The binder covers a largely hydrophobic sheet face of the small ribosomal subunit protein bS6 from unclassified Candidatus Gracilibacteria, together with a strand edge and the neighbouring helix and loops. All structures and binding outcomes here are computed, not measured.

Target sequence: MRQYELMMIVDPSLSAEDRTALVSEIETELSNVGAKIVETNHPGERELAYKIRGSLQGYYLLYTLEKESGDFLEAVKTFNIKPSIWRFMFVRTDA

Starting 87-residue minibinder: SSEYMVIAIRRDGNNVYVVVQVDKKYIVIKIKLDKNGKIDESKIEIYYTKSEKDAYKLVKKAKKKINKKDRLDILELIFGILDELQQ

Predicted complex (target, then binder):
């Protein structure tokens, strides 16, 4: 069992309804790749250190994950095609 | 774009080391903090290594973990650096 974090920056202009739908899609994809969400601590809207898509604001999502083995490749593919996901990064935290 | 995973974030004094896996390659990004604890962007060093083992040799003396709040700031900087390296 490995521990990870997933940090994401999503479009801060999403309506609450659209953001809820996006979060549901993200969590479904994490389940599809065998990741278990252990903790969710979303910082929310936050000032960026540099512009992304012309914006100095982003909406941050932070997941704490457990995953037995394998990779996140299928999740990466899914996240890359969603225009509202501006950035994401998986971080291994148990090493 | 490219798939990145941060596999370690460690601190030794005012030096923060971030080990990033890009496919089967490993880079180490060394970030220096100034006397006020702020990131000195003029002193960012990037090391390319042949293996995970070699990457960890560069950071083996950096034993301190980074708290979650500071980790967010560091990861945001890492996004910018990796965007610039990706050609």
């Amino acid at each position: 069992m490995r521990q990870y974090e997933l940090m994401m920056i999503v479009d801060p202009s999403l309506s609450a309804e659209d953001r809820t739908a996006l979060v549901s899609e993200i969590e479904t994809e994490l389940s599809n790749v065998g990741a278990k969400i252990v903790e969710t601590n979303h910082p929310g809207e936050r000032e960026l250190a540099y512009k992304i898509r012309g914006s100095l604001q982003g909406y941050y999502l932070l997941y704490t994950l457990e995953k037995e083995s394998g990779d996140f490749l299928e999740a990466v593919k899914t996240f890359n095609i969603k225009p509202s996901i501006w950035r994401f990064m998986f971080v291994r935290t148990d090493a | 774009s490219s798939e990145y995973m941060v596999i370690a974030i460690r601190r030794d004094g005012n030096n923060v080391y971030v080990v990033v896996q890009v496919d089967k390659k490993y880079i180490v990004i060394k970030i220096k903090l100034d006397k006020n604890g702020k990131i000195d962007e003029s002193k960012i060093e990037i090391y390319y290594t042949k293996s995970e083992k070699d990457a960890y040799k560069l950071v083996k003396k950096a034993k301190k973990k980074i708290n979650k709040k500071d980790r967010l700031d560091i990861l945001e900087l890492i996004f910018g650096i990796l965007d610039e390296l990706q050609q």

In the binder's first strand, V6 pairs its backbone with target F90 and R92. The binder's second helix lays L72, L75 and F79 around target M7, flanked by salt bridges. Each candidate is built from the best design so far, the incumbent, and compared with it.

The predicted outcome of V6->L, L82->I and D83->E is a loss of binding. Originally, V6 rests on target M89 and V91, L82 grazes M89, and D83 pairs with target R87. The candidate cannot be placed reliably, so contacts offer no explanation, and it is dropped.

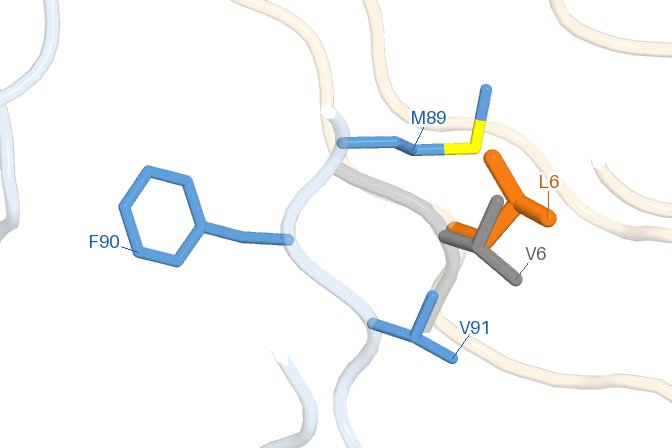
V6->L beside target M89, F90 and V91, with the old side chain gray, the new one orange and target residues blue. The close-ups each come from a single predicted structure, whose polar contacts are dashed; some don't hold up in repeat predictions, and the text doesn't count them.

With S1->A and L72->P, modelled recognition of the target is poorer than in the incumbent. Position 1 loses a glancing contact with target N80, and binder K68 leaves target L62. Proline still touches target M7 but may distort the binder helix.

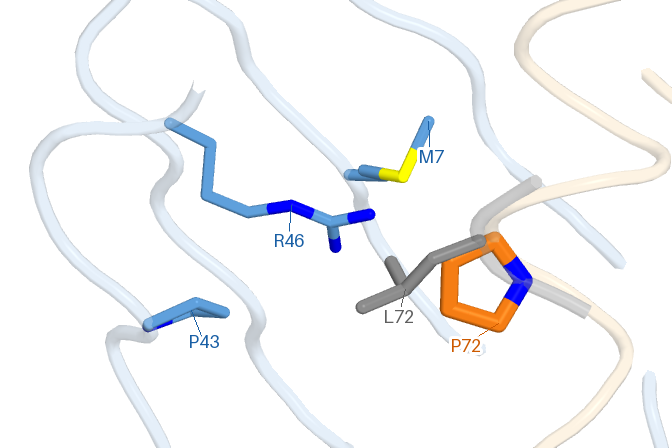
L72->P with target M7, P43 and R46.

Computationally, the binder carrying F79->M binds more favorably, and it becomes the incumbent. Methionine keeps target M7, R87, F88 and M89 but gives up I9 and Y50. Binder K68 leaves target L62, while binder Y4 and L75 gain target M89, suggesting that the flexible side chain lets its neighbours settle onto the sheet.

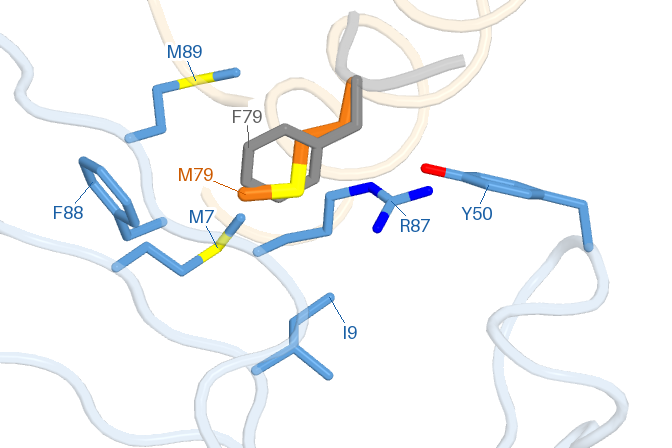
F79->M among target M7, I9, Y50, R87, F88 and M89.

Applied together, I7->L and L72->R are predicted to be detrimental. Position 7 remains peripheral, whereas position 72 trades target M7, P43, R46 and Y60 for L62. Binder D73 loses its salt bridge to target R46, and binder E76 its hydrogen bond to target A49. A positive charge may fit poorly beside the target arginine.

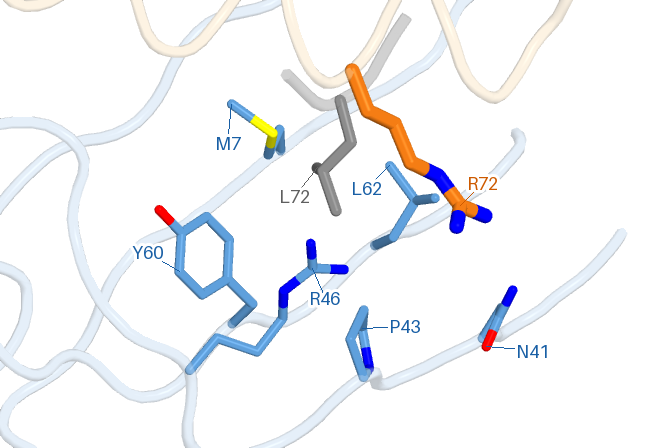
L72->R with target M7, P43, R46, Y60 and L62.

The computed result of I7->T and Y56->W is weaker binding. Threonine, like isoleucine, only brushes target R92 and A95, while tryptophan in the first helix adds packing on A95. These contacts do not explain the loss.

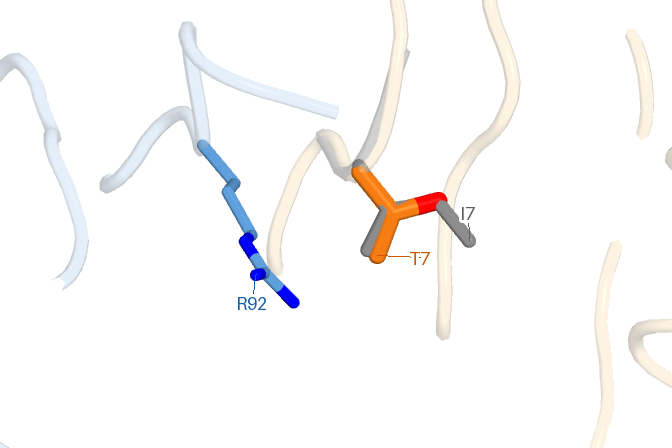
I7->T beside target R92.

In the I7->W, R10->A candidate, predicted recognition is far poorer. Tryptophan makes little contact with target R92, and alanine removes the hydrogen bond from R10 to the target A95 backbone. That loss, or crowding of the binder's first strand, could be responsible.

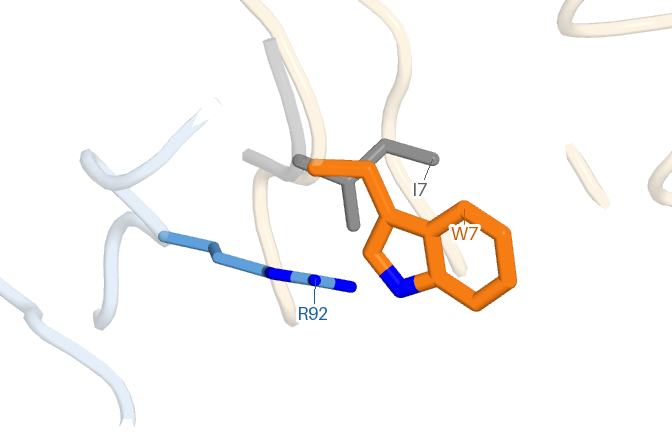
I7->W beside target R92.

The binder carrying S2->P, T49->K and L77->F is computed to bind comparably to the incumbent, which stays. None of the new side chains holds a target contact, and position 2 releases target F88. Binder E3 gains target L73, perhaps offsetting reduced packing on target M89.

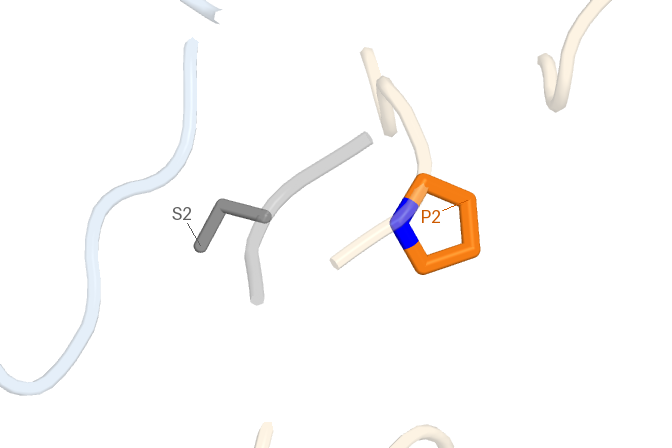
S2->P, with the old binder laid onto the new pose and no target residue near enough to draw.

Together, K68->H, M79->P and G80->F are expected to harm binding. F80 reaches target Y50, I52 and R87, but position 79 loses target M7 and F88, and the salt bridges to target E39 and R87 disappear. Proline within the helix is a plausible cause, though it is not tested alone.

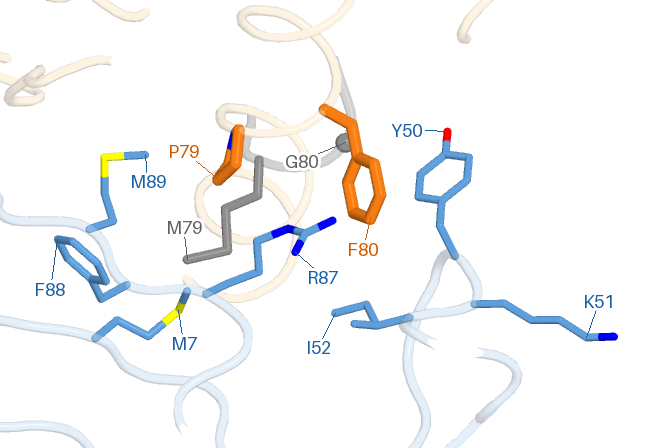
M79->P and G80->F with target M7, Y50, I52, R87, F88 and M89.

The predicted outcome of E3->Y and G80->F is a gain in binding, and both are carried forward. In the incumbent, loop residue E3 has no stable partner; tyrosine lies against target F72, L73 and V76. F80 replaces a backbone hydrogen bond to target Y50 with packing, and binder E41 now hydrogen-bonds to that tyrosine. Either ring may help by covering nonpolar surface.

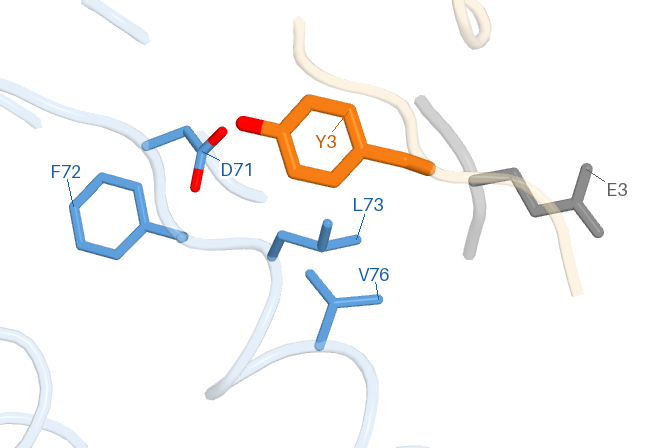
E3->Y with target D71, F72, L73 and V76.

With E41->F, E76->F and F80->M, modelled recognition is far poorer. F76 contacts target I9, L48, A49 and Y60, and M80 retains target Y50, but the glutamates' hydrogen bonds to Y50 and Y60 are gone. Added hydrophobic contact apparently cannot compensate.

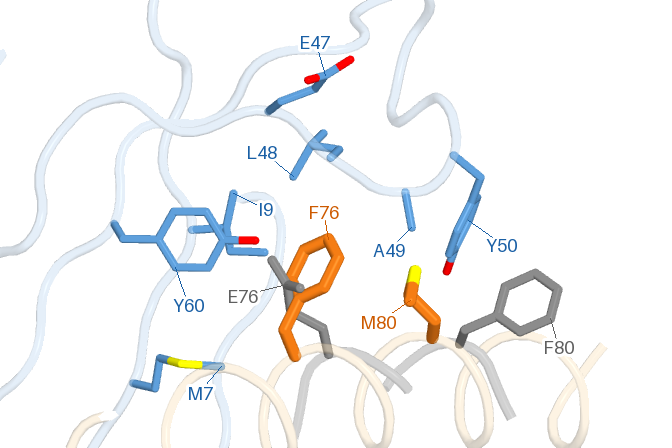
E76->F and F80->M with target I9, L48, A49, Y50 and Y60.

Computationally, the V6->I candidate binds about as well as the incumbent and is not adopted. Both β-branched residues suit a strand, cover target M89 and V91, and keep the backbone pairing with target F90 and R92.

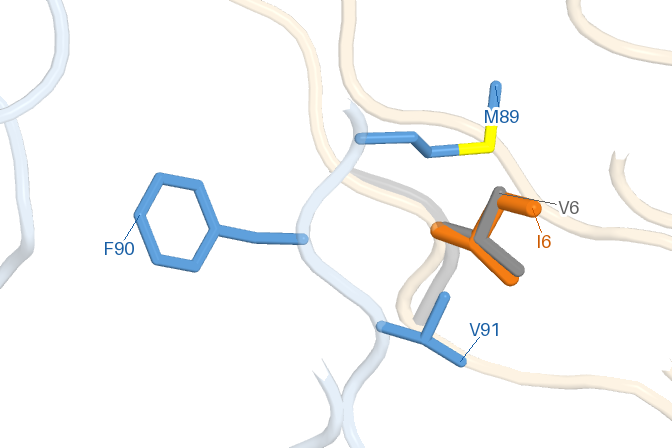
V6->I beside target M89, F90 and V91.

The replacements K68->E and R71->I are predicted to be detrimental. They remove the helix's salt bridges to target E39 and E5 and put E68 close to target E5, where like charges probably repel.

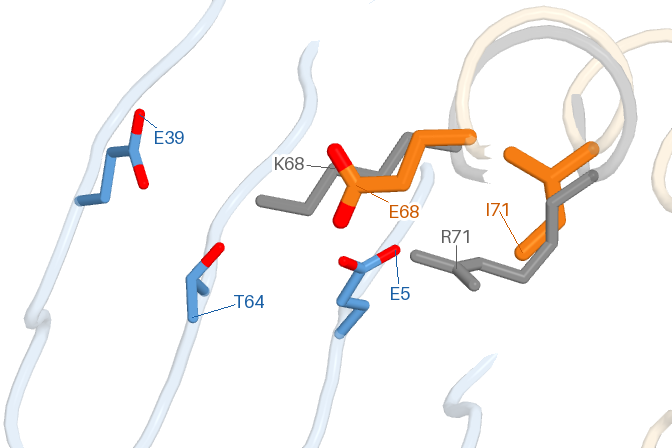
K68->E and R71->I with target E5, E39 and T64.

The computed outcome of V6->I and F80->Y is no real change, so the incumbent stands. Both positions keep their partners. Binder D83 gains a hydrogen bond to target Y50 as binder E41 loses one, possibly an even exchange, and binder Y3 leaves target F72.

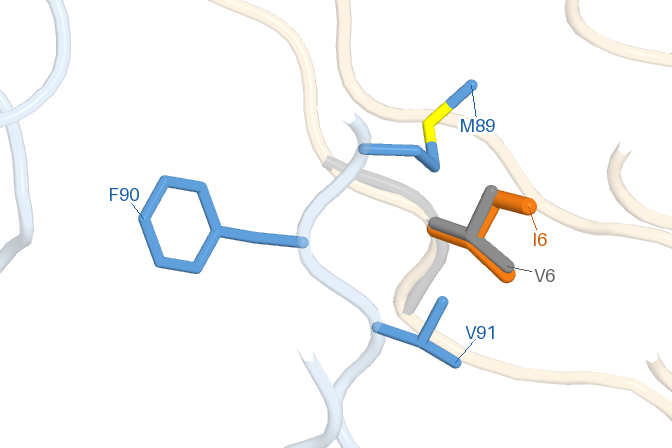
V6->I with target M89, F90 and V91.

In the K68->G, L75->T candidate, predicted recognition improves, making it the incumbent. The smaller threonine keeps target M7 and M89 but not V91, and binder R71 gains target T93. The salt bridges to target E39 and R46 vanish, as does packing of binder L72 on target R46 and Y60. Contacts are mostly lost, so they do not readily explain the gain.

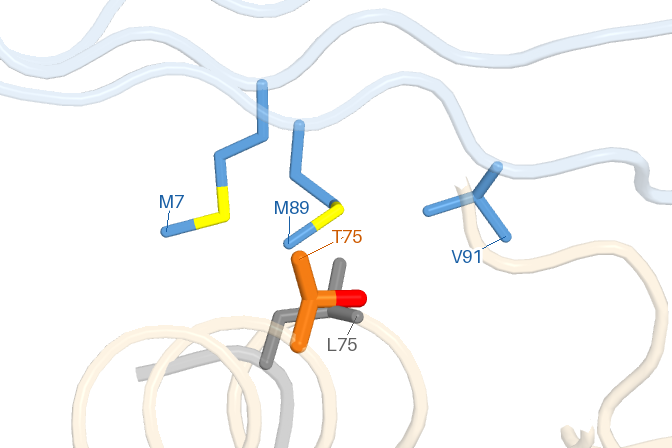
L75->T with target M7, M89 and V91.

The binder carrying V6->I, L72->Q and D73->I is computed to bind more favorably, and all three are kept. I6 preserves the strand contacts, Q72 touches target M7 and L62 as leucine does, and position 73 stays off the target. Binder E41 adds packing on target Y50. Since V6->I alone is neutral in an earlier background, the helix replacements are likelier contributors.

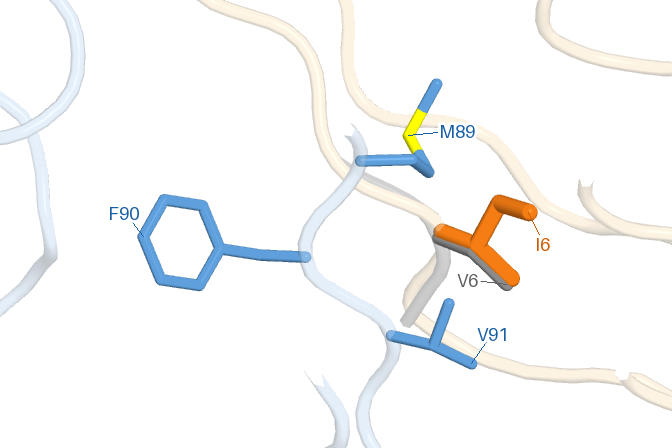
V6->I against target M89, F90 and V91.

Applied to this binder, R11->A is predicted to be neutral and is not retained. Neither side chain engages the target from this strand position, and binder M5 loses contact with target R92 at no evident cost.

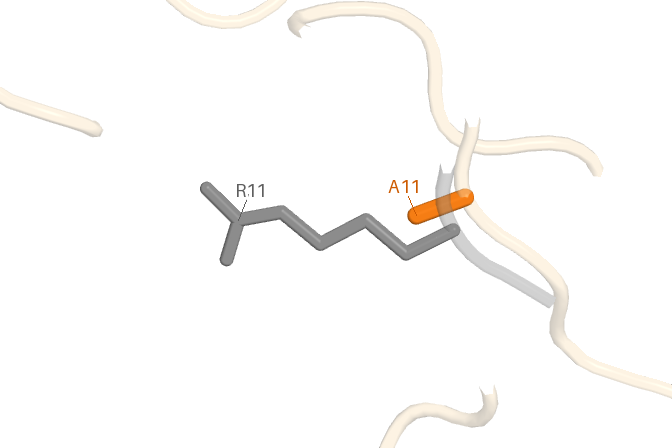
R11->A, with no target residue near enough to draw.

The expected outcome of I6->F, I7->L and L77->R is a large loss of binding. F6 keeps the strand contacts and L7 stays marginal, but position 77 releases target Y50. The binder shifts: its S2 and Y4 form backbone hydrogen bonds with target F88, while its Y3 leaves target F72 and L73 and its M5 leaves target Y4. Bulk at position 6 or charge at 77 may drive the movement.

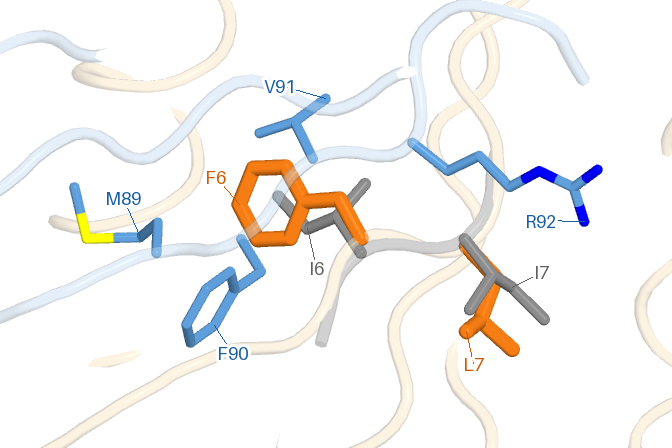
I6->F and I7->L with target M89, F90, V91 and R92.

With E76->Y and F80->L, modelled recognition is poorer than in the incumbent. Y76 keeps the hydrogen bond to the target A49 backbone and adds target M7, but lacks the bond to target Y60. L80 still meets target Y50, yet binder E41 and L77 lose interactions with it, and binder M79 leaves target R87. A looser hold on both target tyrosines may explain the decline.

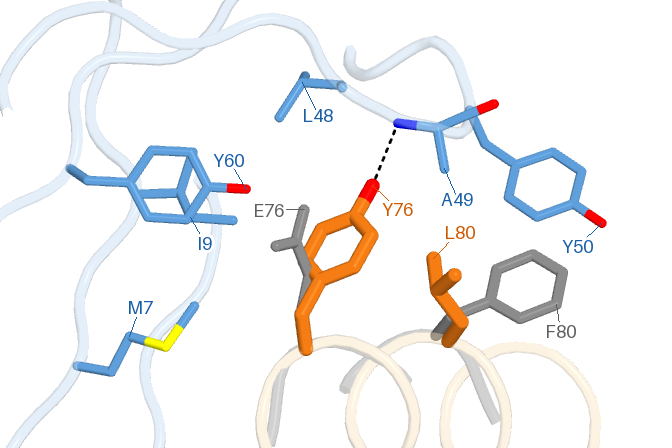
E76->Y and F80->L with target M7, I9, A49, Y50 and Y60.

The best design carries E3->Y, V6->I, K68->G, L72->Q, D73->I, L75->T, F79->M and G80->F. It is predicted to bind far better than the start, with a confidently modelled interface.

Final sequence: SSYYMIIAIRRDGNNVYVVVQVDKKYIVIKIKLDKNGKIDESKIEIYYTKSEKDAYKLVKKAKKKINGKDRQIITELIMFILDELQQ

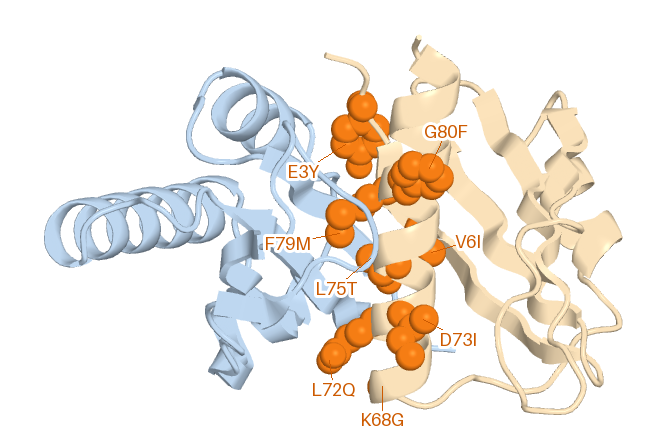
The final complex, with the target pale blue, the binder pale orange and side chains that differ from the start as orange spheres.

The predictions favor a binder strand paired with target F90 and R92, with valine or isoleucine at position 6 and binder Y4 and M5 packed alongside. Over target M7 and M89, they favor methionine at binder position 79 and accept uncharged glutamine and threonine at 72 and 75. Aromatic residues at 3 and 80, beneficial as a pair, cover the target helix and target Y50. The favored polar contacts join binder E41 to target Y50, binder E76 to target A49 and Y60, binder R71 to target E5, and binder D83 to target R87; salt bridges from binder positions 68 and 73 appear dispensable.

The features to avoid are inferred from combined replacements: proline at binder position 72 or 79, arginine at 72, negative charge near target E5, aromatic residues in place of binder E76, leucine or phenylalanine at 6, and changes to binder I7 or R10.